A binder for this site on a Sel1 repeat family protein from Pseudomonadota had to cover a largely helical surface of aromatic and aliphatic side chains, interspersed with polar and charged groups. Burying hydrocarbon is generally favorable, but a polar group that loses its water needs a new hydrogen-bonding partner.

Target sequence: MLIAALLAAAFPAPVSLDEIAVYDRLDWPREVTECDRLAAHPDDPERVAEGVAQGDVDLVAARAACEAAVAADPDNPRLNYQLARVNGYAGSHDEGQPFRDAALRAGYPQSLFVVGYIRLTGWDGRPADACYGGELIRRSARAGRFAGLVGFPHYALTGRFAGCPSDQPRIDRDEIARFLDHAEADARGFYQELLVIHLRLRMDERMGE

Starting minibinder, 72 residues: MNKKIRKILKKLFSGDVKSKKESKELFRELIKAAIEDGDFYDDIDFDEIEKMLDDDDVDLMDFIYRMGLGKP

Folding the sequences together gives this model.
Amino acid sequence: MLIAALLAAAFPAPVSLDEIAVYDRLDWPREVTECDRLAAHPDDPERVAEGVAQGDVDLVAARAACEAAVAADPDNPRLNYQLARVNGYAGSHDEGQPFRDAALRAGYPQSLFVVGYIRLTGWDGRPADACYGGELIRRSARAGRFAGLVGFPHYALTGRFAGCPSDQPRIDRDEIARFLDHAEADARGFYQELLVIHLRLRMDERMGE
Amino acid sequence: MNKKIRKILKKLFSGDVKSKKESKELFRELIKAAIEDGDFYDDIDFDEIEKMLDDDDVDLMDFIYRMGLGKP
């Protein structure tokens, strides 16, 4: 107990689940900026420009463009997410934290998945937290992020949330089925179609029907 | 998808497969059946598939997740 409390104090507190809004694209400007042209993630459901794969991102140009875009529109979750993405690729993950948090507080679908994944796996050096991470991934699924739509069922069906409080994340068969219905509609290509088929079979086997 | 493809998928994902070798053989048959059915998927990367098939340590489902979801 005392050692766990001291370790918690050594890391910044995570964004509280209660602080995270439900993202609405109509609340934010959507005109295309140079940040969008250089740094949009291909799988971001709310991107306004063609996605740029990690290996194709010009880190110097993208970082400068996204810094300028965020300076001009500081609260915009899309731009904050993209600046955090570029900082992560540039080896400046900790410098990206304020922008990552801003996008997460707004409930930005891509950020929900990315932060959820980071917290579930412990990727950034914090102790893994599957319960908090799982709830973020569940919210990313509700927001239509494809990786959340398949990821949350996958983690639930493999027992990754065992020992979590019953509502963090809530595991509900009908909700998982709706995530997989949405994933089936949005799946692009061979591998995504296979993932949806796999998860339906696993849901039927492990949750009945 | 045709009946042959659906049968392969059910066997591949049902838990009846007992080894990585068997799962990879079924995956090869799945790719062959998709090609024979006239399905074209521009995201099938045969060089990556060959690497996965030759590496005894790579799990097929981990490969499918990586190819379908990429990196966050």
């Amino acid at each position: 107990m005392l050692i766990a409390a001291l370790l918690a104090a050594a890391f910044p507190a995570p964004v509280s689940l209660d602080e995270i809004a439900v993202y609405d694209r109509l609340d934010w400007p959507r005109e295309v900026t140079e940040c969008d042209r250089l740094a949009a993630h291909p799988d971001d459901p709310e991107r306004v420009a063609e996605g740029v794969a990690q290996g194709d991102v010009d880190l110097v140009a993208a970082r400068a463009a996204c810094e300028a875009a965020v300076a001009a529109d500081p609260d915009n979750p899309r731009l904050n997410y993209q600046l955090a993405r570029v900082n992560g690729y540039a080896g400046s993950h900790d410098e990206g934290q304020p922008f990552r948090d801003a996008a997460l507080r707004a409930g930005y679908p891509q950020s929900l998945f990315v932060v959820g994944y980071i917290r579930l796996t412990g990727w950034d050096g914090r102790p893994a937290d599957a319960c908090y991470g799982g709830e973020l991934i569940r919210r990313s699924a509700r927001a239509g992020r494809f990786a959340g739509l398949v990821g949350f069922p996958h983690y639930a069906l493999t027992g990754r949330f065992a020992g979590c409080p019953s509502d963090q994340p809530r595991i509900d068969r009908d909700e998982i089925a709706r995530f997989l219905d949405h994933a089936e509609a949005d799946a692009r290509g061979f591998y995504q179609e296979l993932l949806v088929i796999h998860l339906r079979l696993r849901m039927d086997e492990r949750m009945g029907e | 998808m045709n009946k042959k493809i659906r049968k392969i998928l059910k066997k591949l994902f049902s838990g009846d497969v007992k080894s990585k070798k068997e799962s990879k053989e079924l995956f090869r048959e799945l790719i062959k059946a998709a090609i024979e059915d006239g399905d074209f998927y521009d995201d099938i990367d045969f060089d990556e598939i060959e690497k996965m098939l030759d590496d005894d340590d790579v799990d097929l489902m981990d490969f499918i997740y990586r190819m379908g979801l990429g990196k966050p």

All structures and outcomes were computed predictions, and none was measured in a laboratory.

At the start, the binder's first helix lay against target I197, H198 and L201, while its second helix and the following loop gathered around target F190. Its fourth helix covered target Y191, L195 and H154. Each mutant was made from, and compared with, the best design so far, called the working design.

## Mutant 1: position 65

The substitution Y to H at position 65 replaced a tyrosine that touched target H154 and L195 and hydrogen-bonded to the former. In the prediction, the change seemed to hurt, and it was dropped. Histidine kept both neighbors but lost the hydrogen bond, and its smaller, more polar ring probably suited this partly hydrophobic pocket less well.

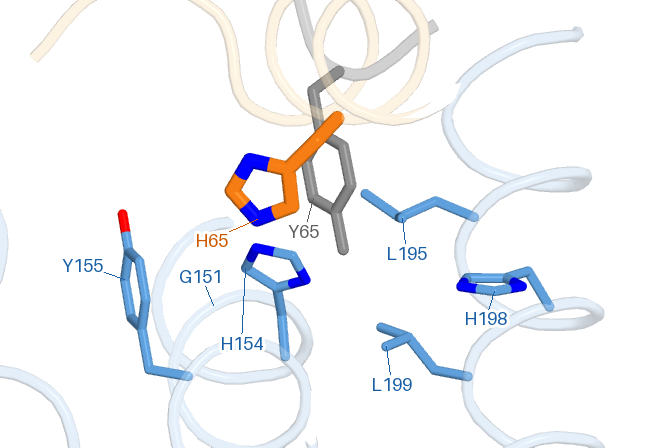
Y to H at position 65, with the old side chain gray, the new one orange, and target residues including H154 and L195 blue. Dashes in these pictures mark polar contacts in a single prediction; the description keeps to bonds found in a majority of the models.

## Mutant 2: positions 14 and 65

This mutant combined S to I at position 14, a loop site that grazed target E205, with Y to F at position 65, beside target H154 and L195. Carrying both, the binder was impaired in predicted binding, so the working design stood. I14 reached target L201 and E205, while F65 gave up the hydrogen bond and added target G151 and Y155. Contacts from binder M61 and I64 were lost, but neither substitution could be blamed alone.

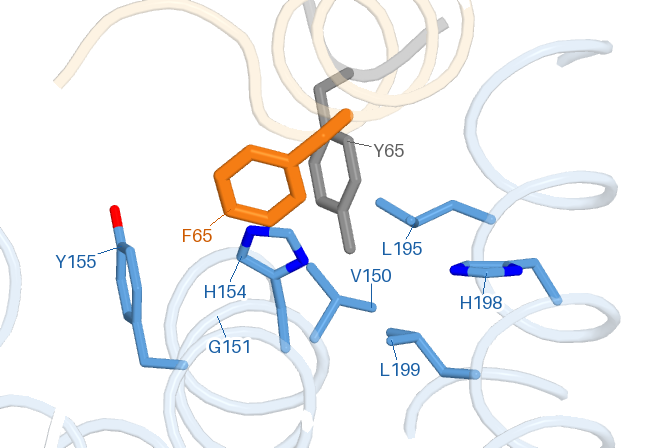
Y to F at position 65, among target G151, H154, Y155 and L195.

## Mutant 3: position 41

Y to F at position 41 altered a loop residue that rested on target G189, F190 and E193 and hydrogen-bonded to the glutamate. Introduced into the working design, it produced a loss in predicted binding and was set aside. The ring stayed on target G189 and F190 but no longer engaged E193, suggesting that the hydroxyl's bond to the carboxylate mattered.

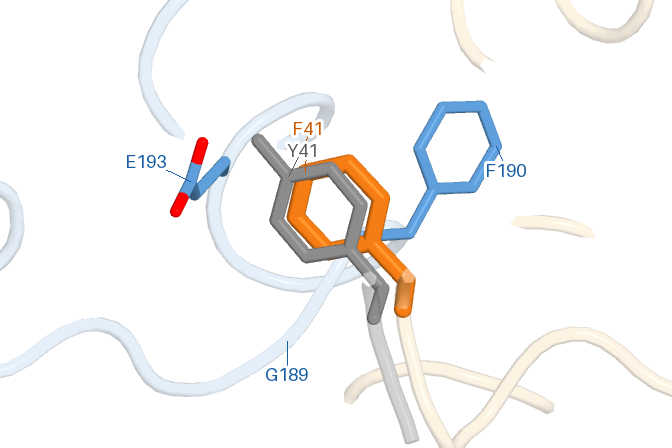
Y to F at position 41, near target G189, F190 and E193.

## Mutant 4: positions 10 and 67

K to R at position 10 came with M to F at position 67. The lysine had brushed target L201, and the methionine had leaned on target Y191. The pair seemed to hurt predicted binding badly and was discarded. The binder could not be placed reliably, leaving no contacts to explain the loss.

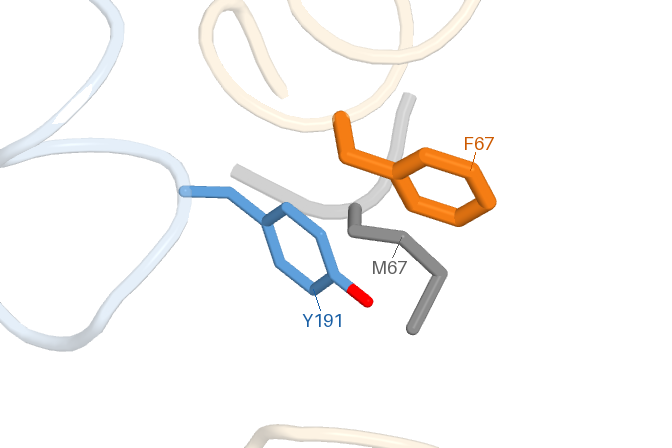
M to F at position 67, beside target Y191.

## Mutant 5: positions 41 and 72

Y to S at position 41 removed the ring beside target G189, F190 and E193, while P to M at position 72 replaced the terminal residue lying on target Y117. With these substitutions, the binder was greatly impaired in modelled binding, and neither was kept. No dependable arrangement emerged. Serine was probably too short to replace tyrosine, although the methionine may also have contributed.

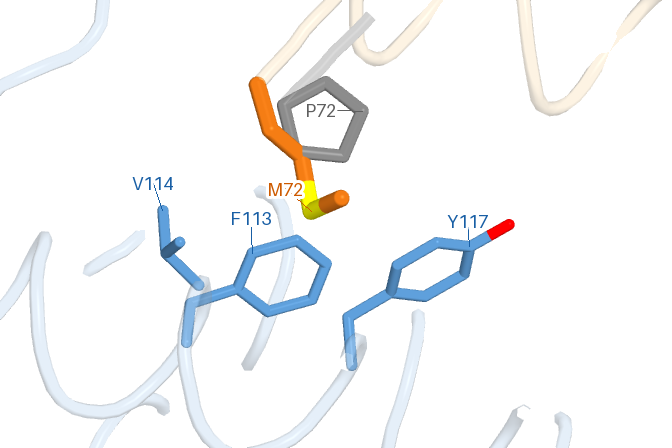
P to M at position 72, near target F113, V114 and Y117.

## Mutant 6: positions 65 and 67

Y to F at position 65 was paired with M to K at position 67, at fourth-helix sites facing target H154 and L195, and target Y191, respectively. Together they produced a gain in predicted binding and entered the working design. F65 added target G151 and Y155 to its neighbors, and K67 stayed on target Y191. Phenylalanine may have seated better without a hydroxyl, and lysine can lay its hydrocarbon stem on a ring with its charge in water, but this mutant did not separate their effects.

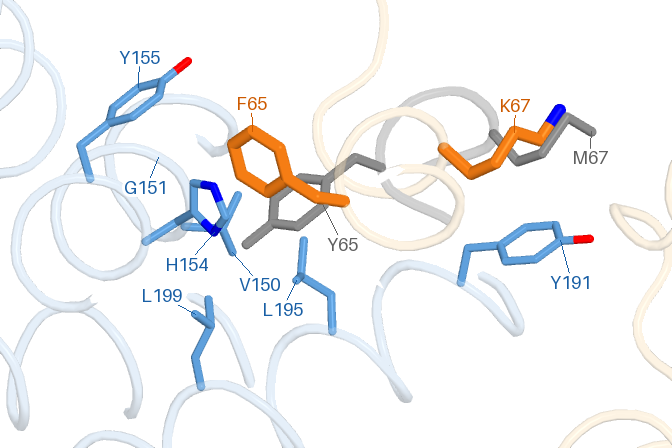
Y to F at position 65 and M to K at position 67, with target H154, Y155, Y191 and L195.

## Mutant 7: position 30

L to I at position 30 reshaped a second-helix residue touching target F190 and L194. The change seemed to help predicted binding and was carried forward. Isoleucine held the same partners, and binder A34 now met target F190 too. Moving the branch toward the backbone may have let the helix settle around that ring.

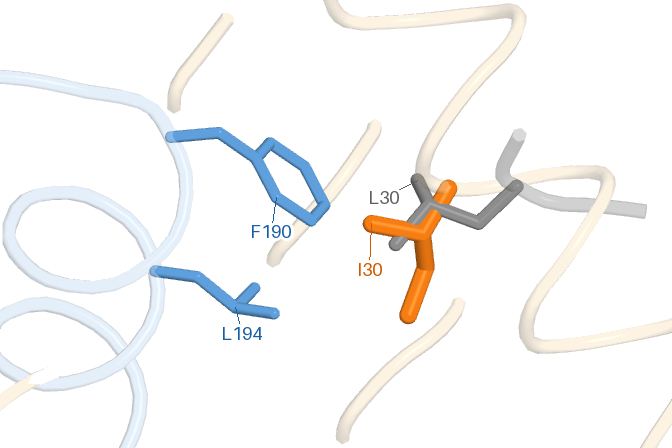
L to I at position 30, against target F190 and L194.

## Mutant 8: position 6

R to E at position 6 reversed the charge of a first-helix residue lying against target I197. Carrying it, the binder was essentially unchanged in predicted binding, and arginine stayed. Glutamate touched target L201 instead. Both partners were nonpolar, which may explain the indifference to charge.

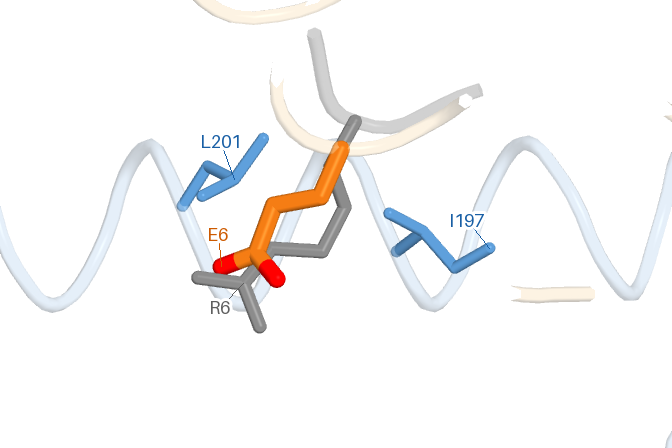
R to E at position 6, near target I197 and L201.

## Mutant 9: position 68

G to A at position 68 added a methyl group where the binder's backbone hydrogen-bonded to target Q192. It produced a loss in computed binding and was rejected. Alanine preserved the bond and pressed against target Y191, Q192 and L195. Those extra contacts probably reflected crowding where glycine had allowed a close approach.

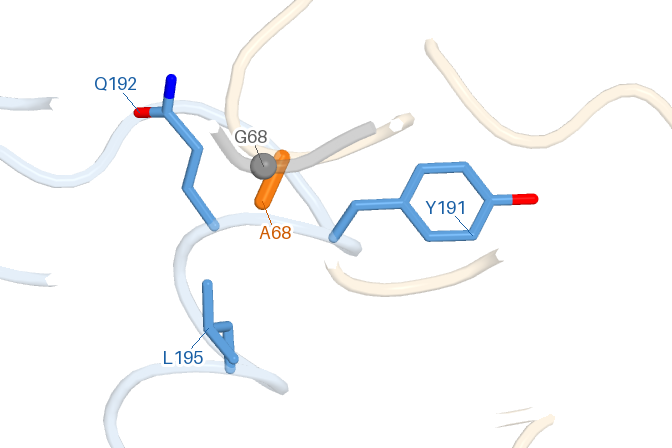
G to A at position 68, facing target Y191, Q192 and L195.

## Mutant 10: position 13

F to V at position 13 shrank a first-helix residue resting on target H198. The change seemed to do little to predicted binding, so phenylalanine remained. Valine met target L201 and R202 instead, perhaps compensating for the missing ring.

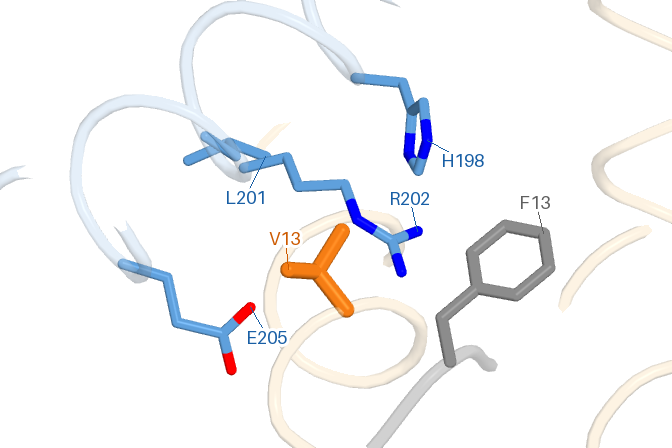
F to V at position 13, near target H198, L201 and R202.

## Mutant 11: position 69

L to I at position 69 altered a fourth-helix residue touching target F113 and A147. The mutant was about level with the working design in predicted binding and was not adopted. Isoleucine retained only target A147, suggesting that the contact with F113 was dispensable here.

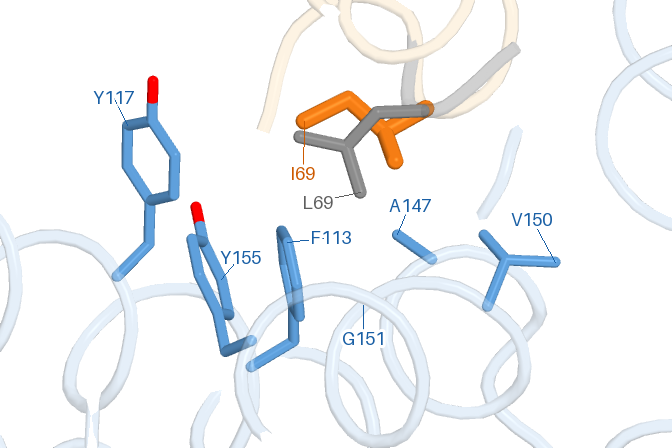
L to I at position 69, among target F113, A147 and V150.

## Mutant 12: positions 43 and 44

D to N at position 43 accompanied I to V at position 44. Both binder residues had touched target F190, and the aspartate also met target G189 and hydrogen-bonded to the backbone of F190 and Y191. The pair produced a large loss in predicted binding and was dropped. V44 still reached target F190, but N43 had no stable contact. A carboxylate accepts hydrogen bonds well from neighboring backbone NH groups, so its removal was the likelier cause, though it was not tested alone.

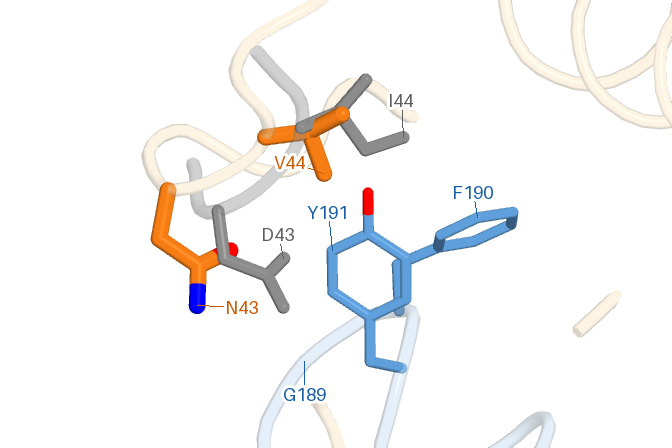
D to N at position 43 and I to V at position 44, beside target G189, F190 and Y191.

## Mutant 13: position 65

F to Y at position 65 restored the hydroxyl on the ring lying among target G151, H154, Y155 and L195. The reversal seemed to hurt predicted binding, so phenylalanine stayed. Tyrosine regained its bond to target H154 and touched H198, but left G151 and Y155. This isolated a preference for phenylalanine in the working design, where the ring's fit apparently outweighed a hydrogen bond.

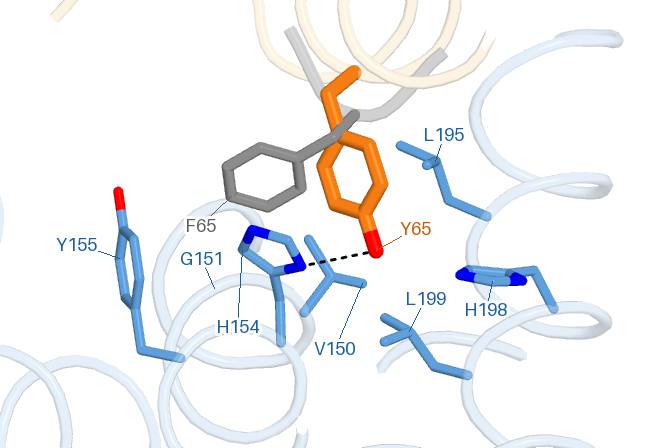
F to Y at position 65, among target G151, H154, Y155 and H198.

## Mutant 14: position 71

K to I at position 71 replaced a tail lysine that lightly touched the target's H41, D43, Q54 and R145. Carrying it, the binder was severely impaired in predicted binding, and lysine was retained. Isoleucine lay on target Y117, and binder P72 lost its backbone hydrogen bond to target H41. A hydrophobic side chain may have drawn the tail away from its polar surroundings.

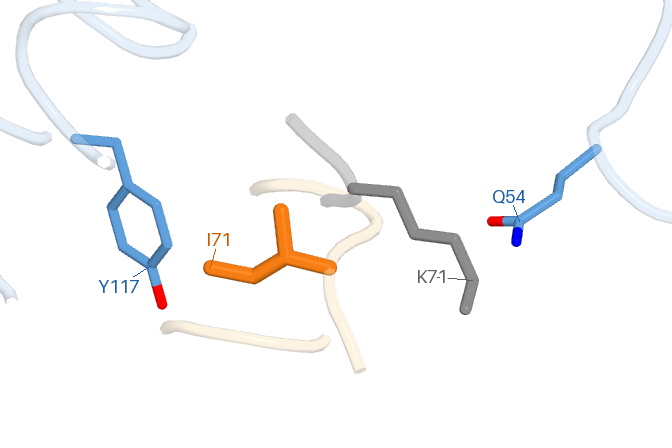
K to I at position 71, with target Q54 and Y117.

## Mutant 15: position 27

F to L at position 27 removed a second-helix ring that sat against target F190. The substitution produced a loss in modelled binding and was not kept. Leucine only skimmed target F190 and L194, and binder I30 and A34 lost contacts too, suggesting that the larger ring had supported this cluster.

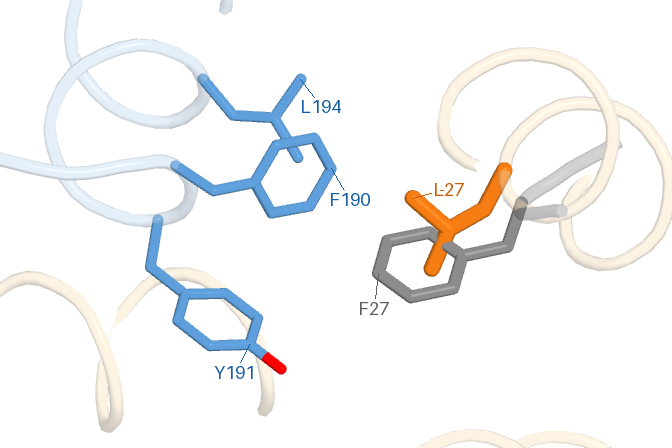
F to L at position 27, near target F190, Y191 and L194.

## Mutant 16: position 61

M to A at position 61 shortened a fourth-helix residue touching target H198. The change seemed to help predicted binding and joined the working design. Alanine scarcely reached that histidine, and binder F27 shifted from target F190 to L194. The contacts offered no clear explanation, although alanine favors helices and has no flexible side chain to immobilize.

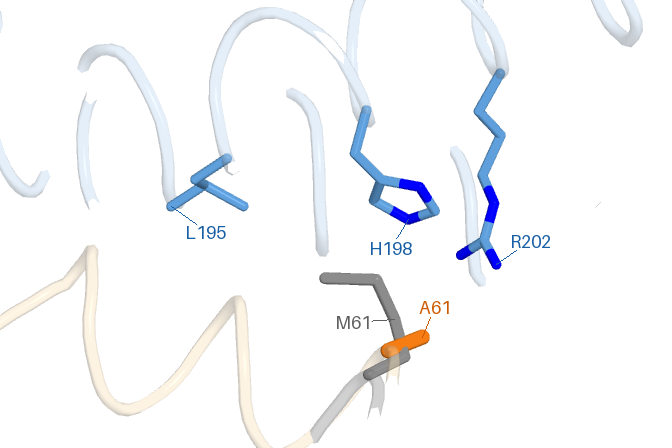
M to A at position 61, near target L195, H198 and R202.

## Mutant 17: position 31

I to M at position 31 changed another second-helix neighbor of target F190. With methionine, the binder was impaired in predicted binding, so isoleucine remained. M31 still touched that ring, and binder I49 gained contact with target Y191. The contacts did not explain the loss, though methionine's flexibility may have carried a cost.

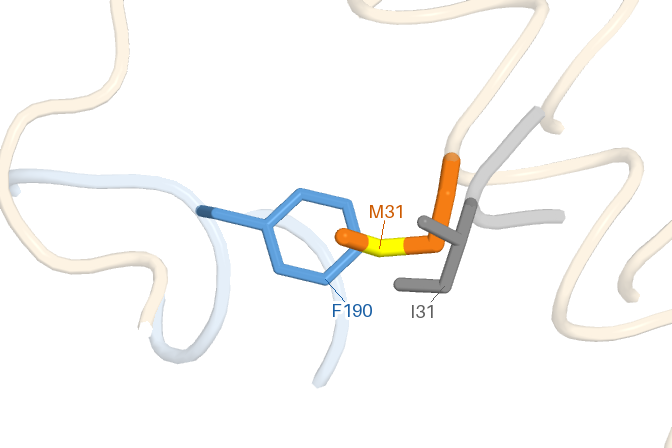
I to M at position 31, beside target F190.

## Mutant 18: positions 15 and 46

G to P at position 15, in a loop, came with F to L at position 46, in the third helix. Neither original residue consistently touched the target. Together the substitutions produced a gain in predicted binding, and both were kept. The new residues also lacked lasting target contacts, so the effect was presumably indirect, perhaps a stiffer loop or altered internal packing, and could not be assigned to either.

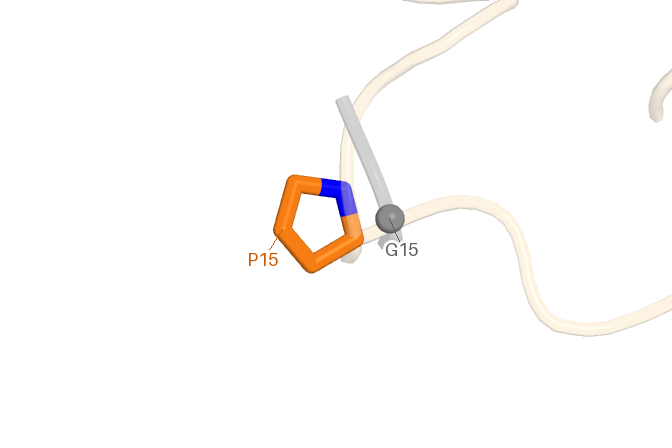
G to P at position 15, with no target residue close enough to be drawn.

## What the predictions favored

The best design was mutant 18, whose confidently modelled interface was predicted to bind far better than the starting one. Its new residues were P15, I30, L46, A61, F65 and K67.

Final sequence: MNKKIRKILKKLFSPDVKSKKESKELFREIIKAAIEDGDFYDDIDLDEIEKMLDDDDVDLADFIFRKGLGKP

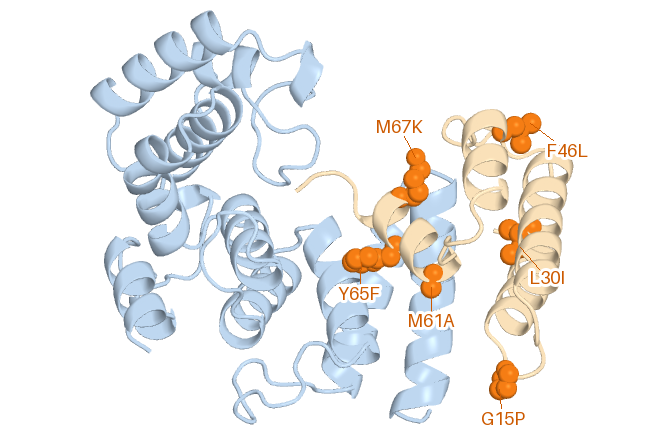
The final complex, with the target pale blue, the binder pale orange, and side chains that differ from the start as orange spheres.

The predictions favored closely fitted hydrophobic side chains around target F190, with isoleucine at binder positions 30 and 31. Phenylalanine outperformed leucine at position 27, although it lacked a steady target contact in the final model. Beside this cluster, binder Y41 supplied a hydroxyl for target E193, and binder D43 a carboxylate for the target backbone. Binder M1, L9, F63 and I64 covered more of the hydrophobic surface but were never varied.

Along the binder's fourth helix and tail, the predictions preferred a small alanine at 61, phenylalanine at 65 for the pocket by target G151 and Y155, glycine at 68 against target Q192, and lysine at 71 near the polar patch. Binder positions 6, 13 and 69 tolerated the alternatives tried. The predictions argued against stripping the loop of its hydrogen-bonding groups, putting a polar ring at 65, crowding position 68, or making position 71 hydrophobic.